# Side-chain edits in a nanobody against a NifU family protein

The target was a NifU family protein from Actinomycetota.

Target sequence: MLDEATIVLALDEVRSLVQADGGDMELVGLDADSVRLRLVLEGASCEECVMPRDFLEQIALDVLKRNVPGVAAVSIDDPREHPGYVPSEH

Starting nanobody, numbered sequentially along the chain: QLQLVESGGGLVQPGGSLRLSCEASGFTVSSSAMYWYRQAPGKQRELVAFINRKGYTANADSVKGRFTISRDNAKNTVYLQMNSLRPEDTAIYYCAKPAEIGGRLYEYWGKGTPVTVSS

Folding the sequences together gives this model.
């Protein structure tokens, strides 16, 4: 069973990747060995500059596995991949 | 006009190294995320390396520990250092950057530079 407090602490490293462009990452759920995250882009200065979802998932999984035994998968809800996505005006 | 020109590809033996260059014009490489993609014959293109505006880098698992993306802002150039090359790294390598035009996301691509890893 995954410990939420430990996951949140480990996620700070993942969040720093997107915070460089003004975005963020949120924990939205935990399953037995899976972590569900959401990419937050409302504050980003360049939404298209934020790392692609596939790479974000790879890094998040690596970070979480290193810090939290038992994590086997990460999924990120990326609004850029939603139907009808429109970037914020800069 | 925005332009990306890759160079440095060629024929190399397994275990060898190559350094690819991507010279940019029409924009400053530090103002954008920059990518390296590759596409082998008959396969979908694959994102292999990424660098963000602050210089943070990432690599695909398939090349982790072997490829390194870097940037020289004075030369407006992005590099891909490829070490310990394997035959499966054979592909055309493309430099790319994201763009937003008319509410849609696009990628600008270079012409590509071919890399062949063969004995």
């Amino acid at each position: 069973m995954l410990d939420e407090a430990t996951i949140v602490l480990a996620l700070d490293e993942v969040r720093s990747l997107v915070q460089a462009d003004g975005g963020d990452m949120e924990l939205v759920g935990l399953d037995a060995d899976s972590v569900r995250l959401r990419l937050v882009l409302e504050g980003a200065s360049c939404e298209e500059c934020v790392m692609p979802r596939d790479f974000l998932e790879q890094i998040a999984l690596d970070v979480l596995k290193r810090n939290v035994p038992g994590v086997a998968a990460v999924s990120i809800d990326d609004p850029r991949e939603h139907p009808g996505y429109v970037p914020s005006e800069h | 006009q925005l332009q990306l020109v890759e160079s440095g590809g060629g024929l190399v033996q397994p275990g060898g190294s190559l350094r690819l260059s991507c010279e940019a014009s029409g924009f400053t490489v530090s103002s954008s995320a920059m990518y390296w993609y590759r596409q082998a014959p008959g396969k979908q293109r694959e994102l292999v390396a990424f660098i963000n505006r602050k210089g943070y880098t990432a690599n695909a698992d398939s090349v982790k520990g072997r490829f390194t993306i870097s940037r020289d802002n004075a030369k407006n150039t992005v590099y891909l250092q490829m070490n310990s090359l394997r035959p499966e790294d054979t592909a055309i390598y493309y430099c790319a950057k994201p763009a937003e035009i008319g509410g849609r996301l696009y990628e600008y691509w270079g012409k590509g530079t071919p890399v062949t890893v063969s004995s």

All structures and binding effects here were computed, and would need experiments to confirm them.

## The CDR2 and CDR3 loops

Trial 1 changed R to Y at position 53 in the binder's CDR2. R53 had formed a salt bridge with target D21, hydrogen-bonded to S45 and packed against C49. The variant was predicted to be less able to bind, so the start remained the current lead. No reliable pose emerged, but losing the charge that paired with D21 was a plausible cause.

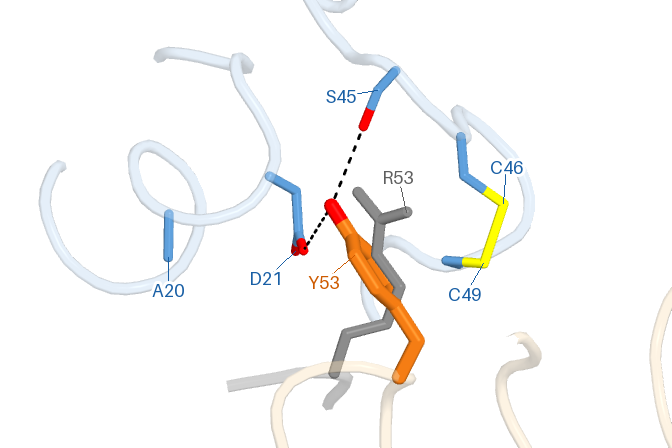
R to Y at position 53, with the old side chain gray, the new one orange and target residues, including D21, S45 and C49, blue. Dashes in these pictures mark polar contacts in a single prediction; only those that persist from model to model count as bonds in the text.

Trial 2 combined S to T at position 32 in CDR1 with E to R at position 100 in CDR3. S32 had grazed target C49, and E100 had rested against target P87. Tighter binding was computed, and the pair became the current lead. T32 still only grazed C49, while R100 kept P87 and added a salt bridge to target E48 and a hydrogen bond to H90. Reversing the charge near E48 probably helped, although neither edit was tested alone.

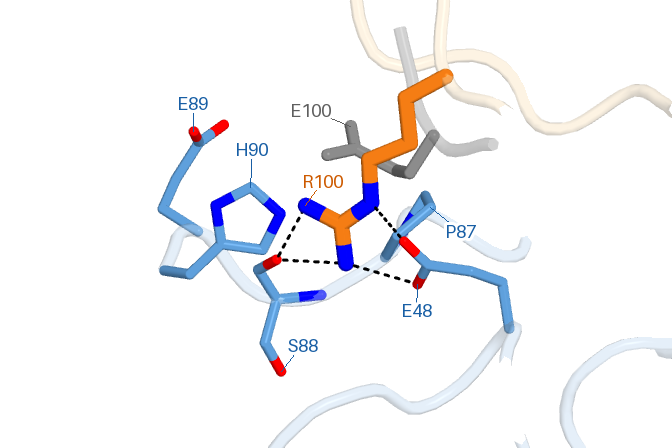
E to R at position 100, with target E48, P87 and H90.

Trial 3 changed F to I at position 50 and A to Y at position 58, both in CDR2. F50 had covered target M51, P52 and F55, and A58 had touched target F55 and I59. With these edits, predicted binding weakened, and both were dropped. In a shifted pose, I50 retained only M51, while Y58 met target L17 and I59 and hydrogen-bonded to D62. Redistributing bulk may have spoiled the fit against this hydrophobic patch.

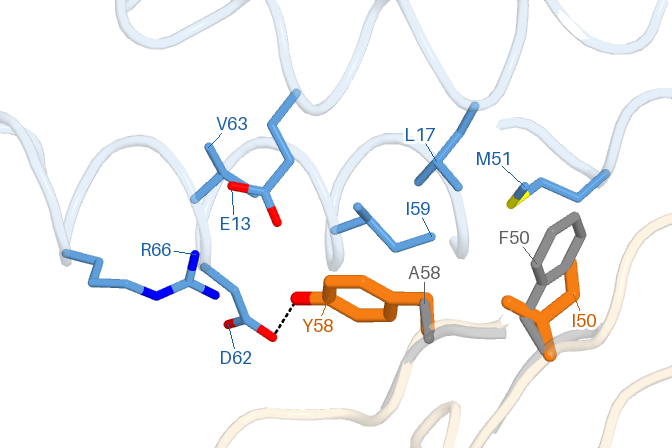
F to I at position 50 and A to Y at position 58, with the old binder overlaid on the new pose beside target L17, M51, I59 and D62.

Trial 4 changed Y to I at position 56 in CDR2, where tyrosine had leaned on target L17. The nanobody ended up a stronger predicted binder and became the current lead. I56 only brushed target S16, L17, A20 and M51, but binder F50 gained target V50, and binder N52 hydrogen-bonded to target D21. The smaller hydrophobic side chain perhaps let its neighbours settle closer.

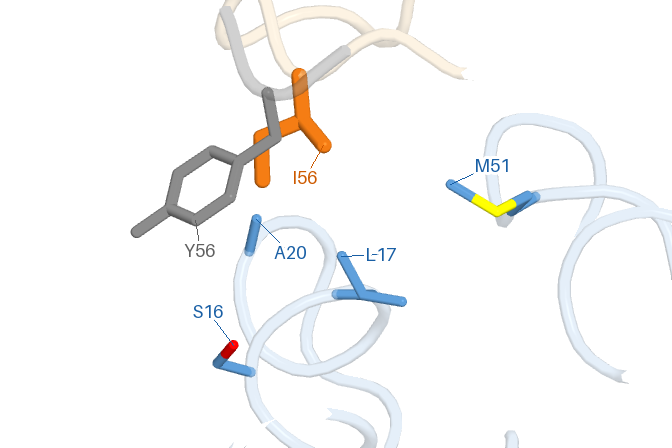
Y to I at position 56, with target S16, L17, A20 and M51.

## CDR3 beside target E48

Trial 5 paired P to Y at position 98 with L to V at position 105. Both old residues had touched target E48, and L105 had also reached Y85 and P87. Modelled binding dropped sharply, and the current lead stood. Y98 found no stable contact, V105 barely reached P87, and binder R53 lost target C49. Tyrosine was possibly too bulky and valine too short.

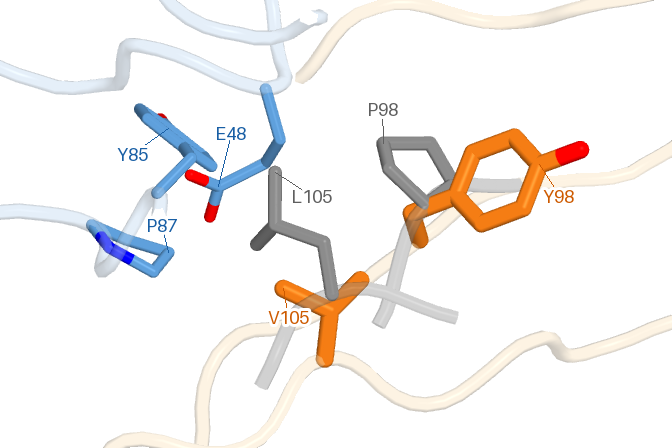
P to Y at position 98 and L to V at position 105, with target E48, Y85 and P87.

Trial 6 changed P to A at position 98, again replacing the proline against target E48. This variant was expected to bind less well and was set aside. A98 still touched E48, while the hydrogen bond from binder N52 to target D21 disappeared. Proline restricts backbone motion, so it may have held CDR3 in a useful shape.

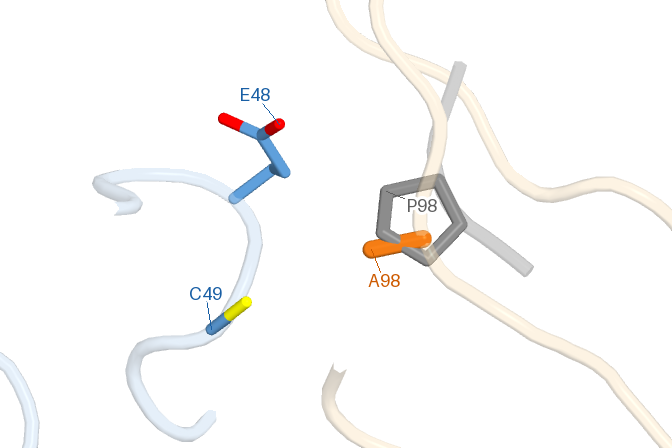
P to A at position 98, with target E48 and C49.

## Along CDR2

Trial 7 changed A to V at position 58, where alanine now lay against target M51 and F55. Computed binding was essentially unaltered, so alanine stayed. V58 reached target L17, F55 and I59, but binder F50 lost target V50 and P52. The gains and losses apparently cancelled.

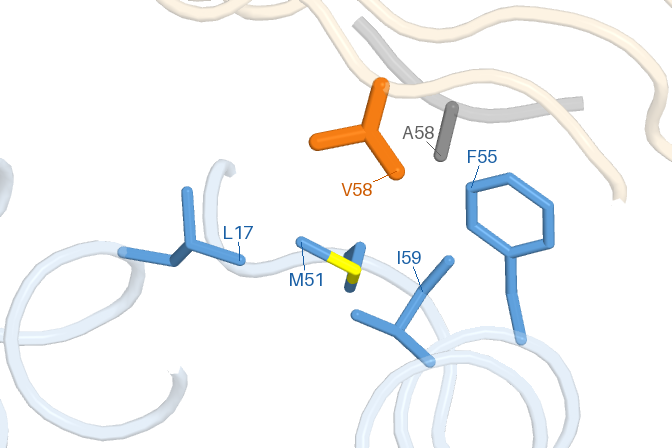
A to V at position 58, with target L17, M51, F55 and I59.

Trial 8 changed K to A at position 54. K54 had packed against target A20 and hydrogen-bonded to its backbone. With alanine, predicted binding improved, and the edit joined the current lead. A54 scarcely touched A20, so the contacts did not explain the gain.

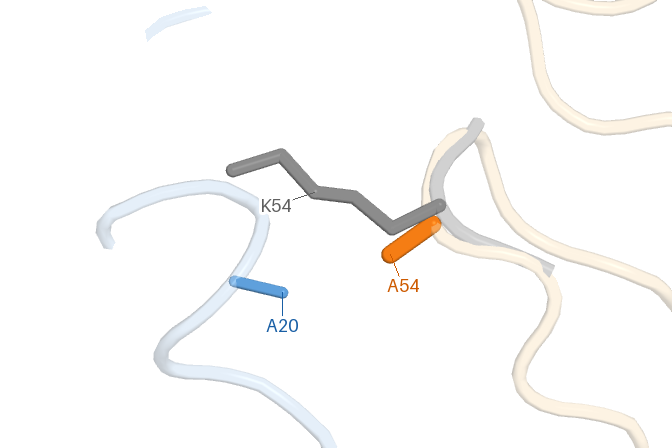
K to A at position 54, with target A20.

Trial 9 changed N to Q at position 52, where asparagine had lightly touched target L17, D21 and C49. The swap produced a much weaker predicted binder and was discarded. Q52 hydrogen-bonded to the L17 backbone, but binder I56 lost its packing on L17, and binder F50 lost target V50. The extra methylene probably crowded a snug site.

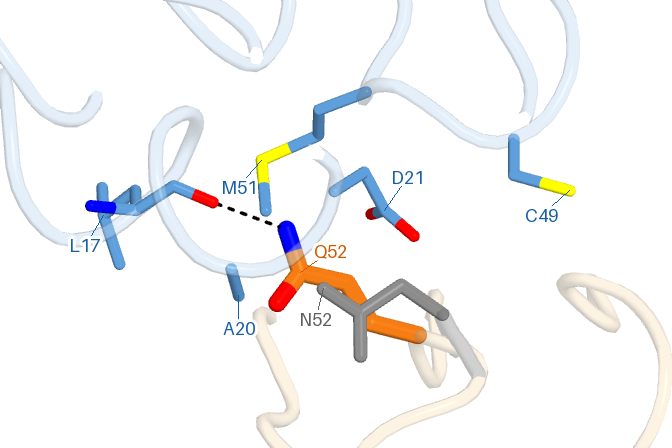
N to Q at position 52, with target L17, D21 and C49.

Trial 10 combined A to K at position 54 with N to Y at position 59. A54 had grazed target A20, and N59 had grazed target F55 and Q58. Given these edits, modelled binding fell, and neither was kept. K54 packed against A20 and Y59 made only glancing contacts, while binder F50 and A58 lost some packing. Lysine had already fared worse than alanine, leaving the tyrosine's share uncertain.

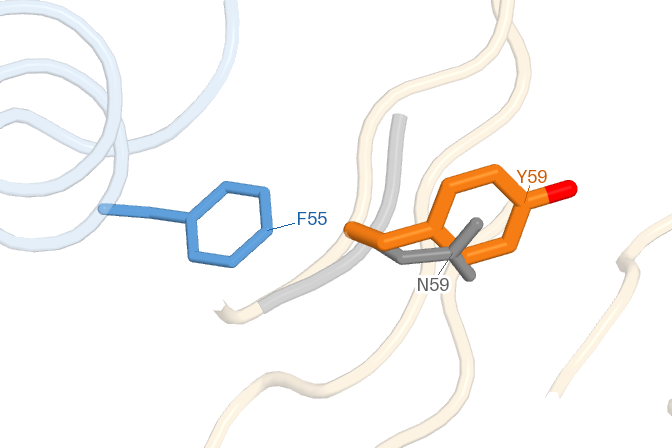
N to Y at position 59, with the old binder overlaid on the new pose beside target F55.

## Loop contacts across the interface

Trial 11 changed L to Y at position 105 in CDR3, where leucine had spanned target E48, Y85 and P87. The variant was predicted to be less able to bind, and leucine stayed. Y105 retained only E48, suggesting that a flat ring fitted this surface less well than a branched chain.

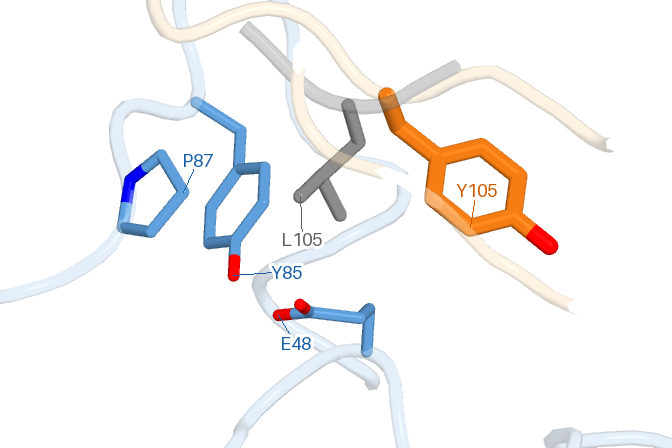
L to Y at position 105, with target E48, Y85 and P87.

Trial 12 changed I to Y at position 56 and N to P at position 59. I56 had rested on target L17, and N59 had skimmed target F55 and Q58. Far weaker binding was computed, and the current lead was retained. Y56 touched target L17 and M51, P59 grazed F55, and binder F50 and A58 each lost packing. Tyrosine reversed an earlier gain, and proline may also have strained the backbone.

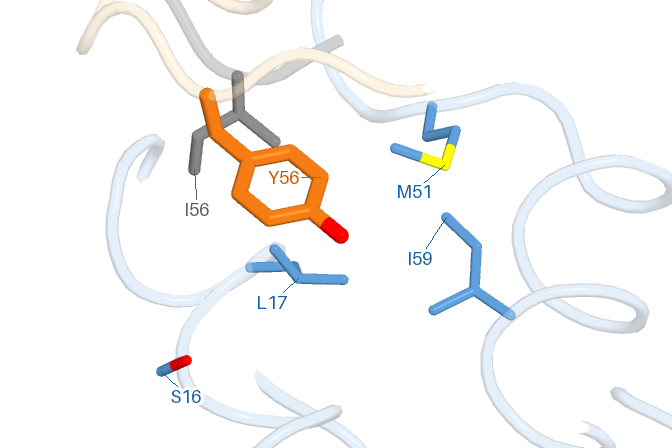
I to Y at position 56, with target S16, L17, M51 and I59.

Trial 13 changed R to H at position 53, replacing the arginine that engaged target D21, S45 and C49. With histidine, predicted binding weakened, so arginine remained. H53 kept C49 but lost the salt bridge and hydrogen bond. Like tyrosine, it probably lacked the necessary combination of reach and positive charge.

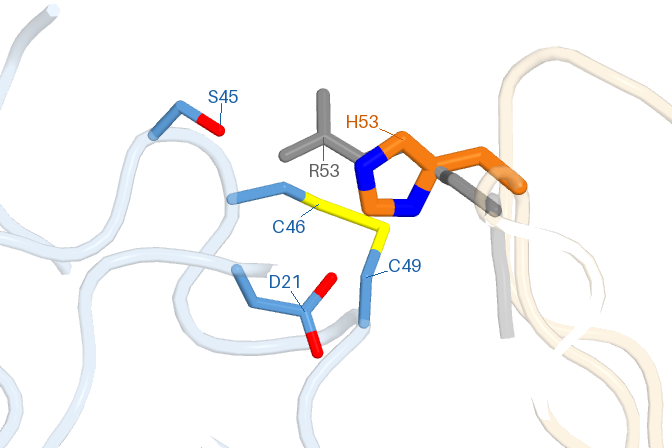
R to H at position 53, with target D21, S45 and C49.

Trial 14 paired A to L at position 58 with N to R at position 59. A58 had contacted target M51 and F55, and N59 had brushed target F55 and Q58. The nanobody ended up a weaker predicted binder, and both edits were dropped. The pose shifted, with L58 on target I59 and R59 lacking a steady partner. As in trial 3, bulk at binder position 58 may have displaced the interface.

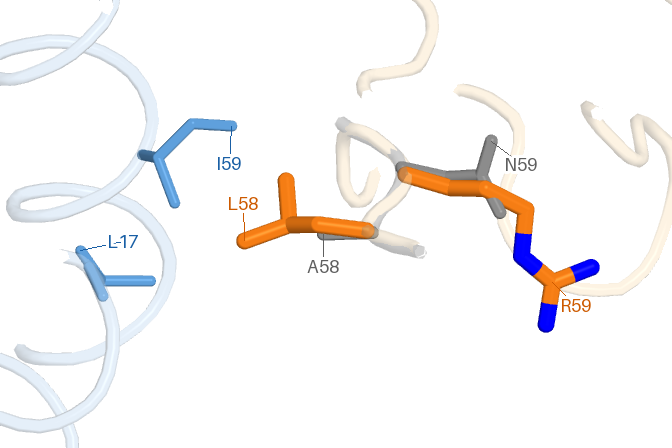
A to L at position 58 and N to R at position 59, with the old binder overlaid on the new pose beside target L17 and I59.

Trial 15 changed A to Y at position 54 and Y to G at position 106 in CDR3. A54 had barely reached target A20, and Y106 had made no lasting target contact. Modelled binding rose, and the pair became the current lead. Y54 packed against target A20 and D21, while G106 remained without a partner. The ring's broader surface plausibly helped, but an effect of glycine on loop shape could not be excluded.

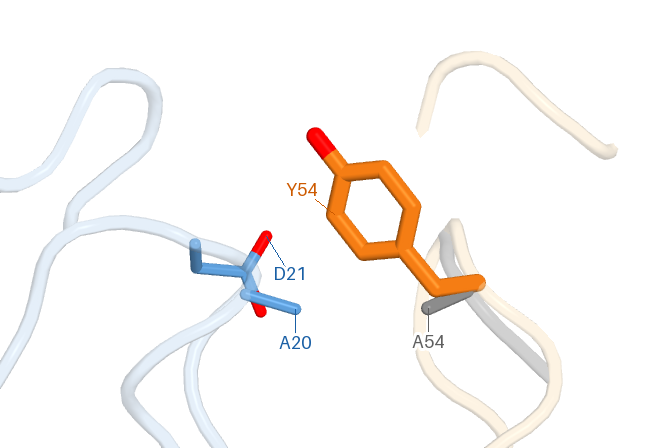
A to Y at position 54, with target A20 and D21.

Trial 16 combined F to W at position 50 with R to S at position 104 in CDR3. F50 had covered target V50, M51, P52 and F55, and R104 had skimmed target G84, Y85 and P87. The variant was expected to bind less well and was not kept. W50 held only M51 and F55, S104 grazed P87, and binder Y54, I56 and A58 each lost a contact. The larger ring may have pushed CDR2 outward, although its effect was not isolated.

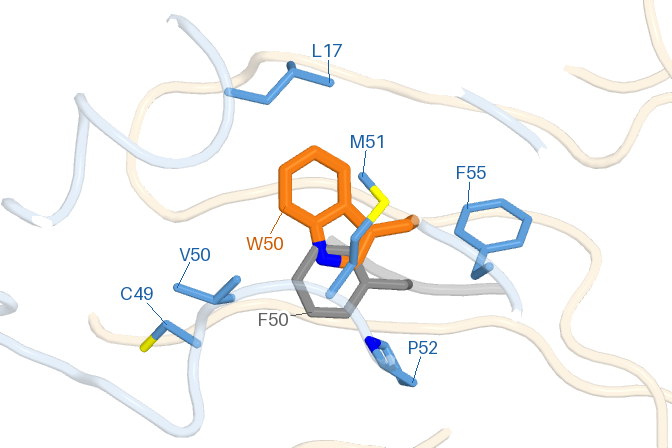
F to W at position 50, with target V50, M51, P52 and F55.

## The whole interface

The best design came from trial 15 and was predicted to bind far better than the start. It carried T32, Y54, I56, R100 and G106.

Final sequence: QLQLVESGGGLVQPGGSLRLSCEASGFTVSSTAMYWYRQAPGKQRELVAFINRYGITANADSVKGRFTISRDNAKNTVYLQMNSLRPEDTAIYYCAKPARIGGRLGEYWGKGTPVTVSS

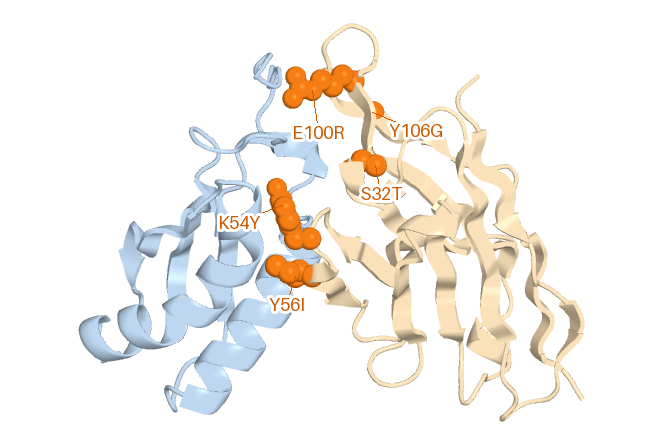
The final complex, with the target pale blue, the binder pale orange and side chains that differ from the start as orange spheres.

The predictions favored a hydrophobic centre, with binder F50 and framework L47 against the target patch around P52 and F55, supported by isoleucine at 56 and alanine or valine at 58. Around it, positive binder residues met target acids: R53 with D21, R100 with E48, and the unedited K64 with D62. In CDR3, proline at 98 and leucine at 105 fared best. At binder position 54, alanine was preferred to lysine, and tyrosine did better still when accompanied by G106.

The predictions argued against removing the charge at binder position 53 or lengthening N52. Variants that resized F50, placed large residues at 58 or replaced N59 also fared worse, though always as paired edits.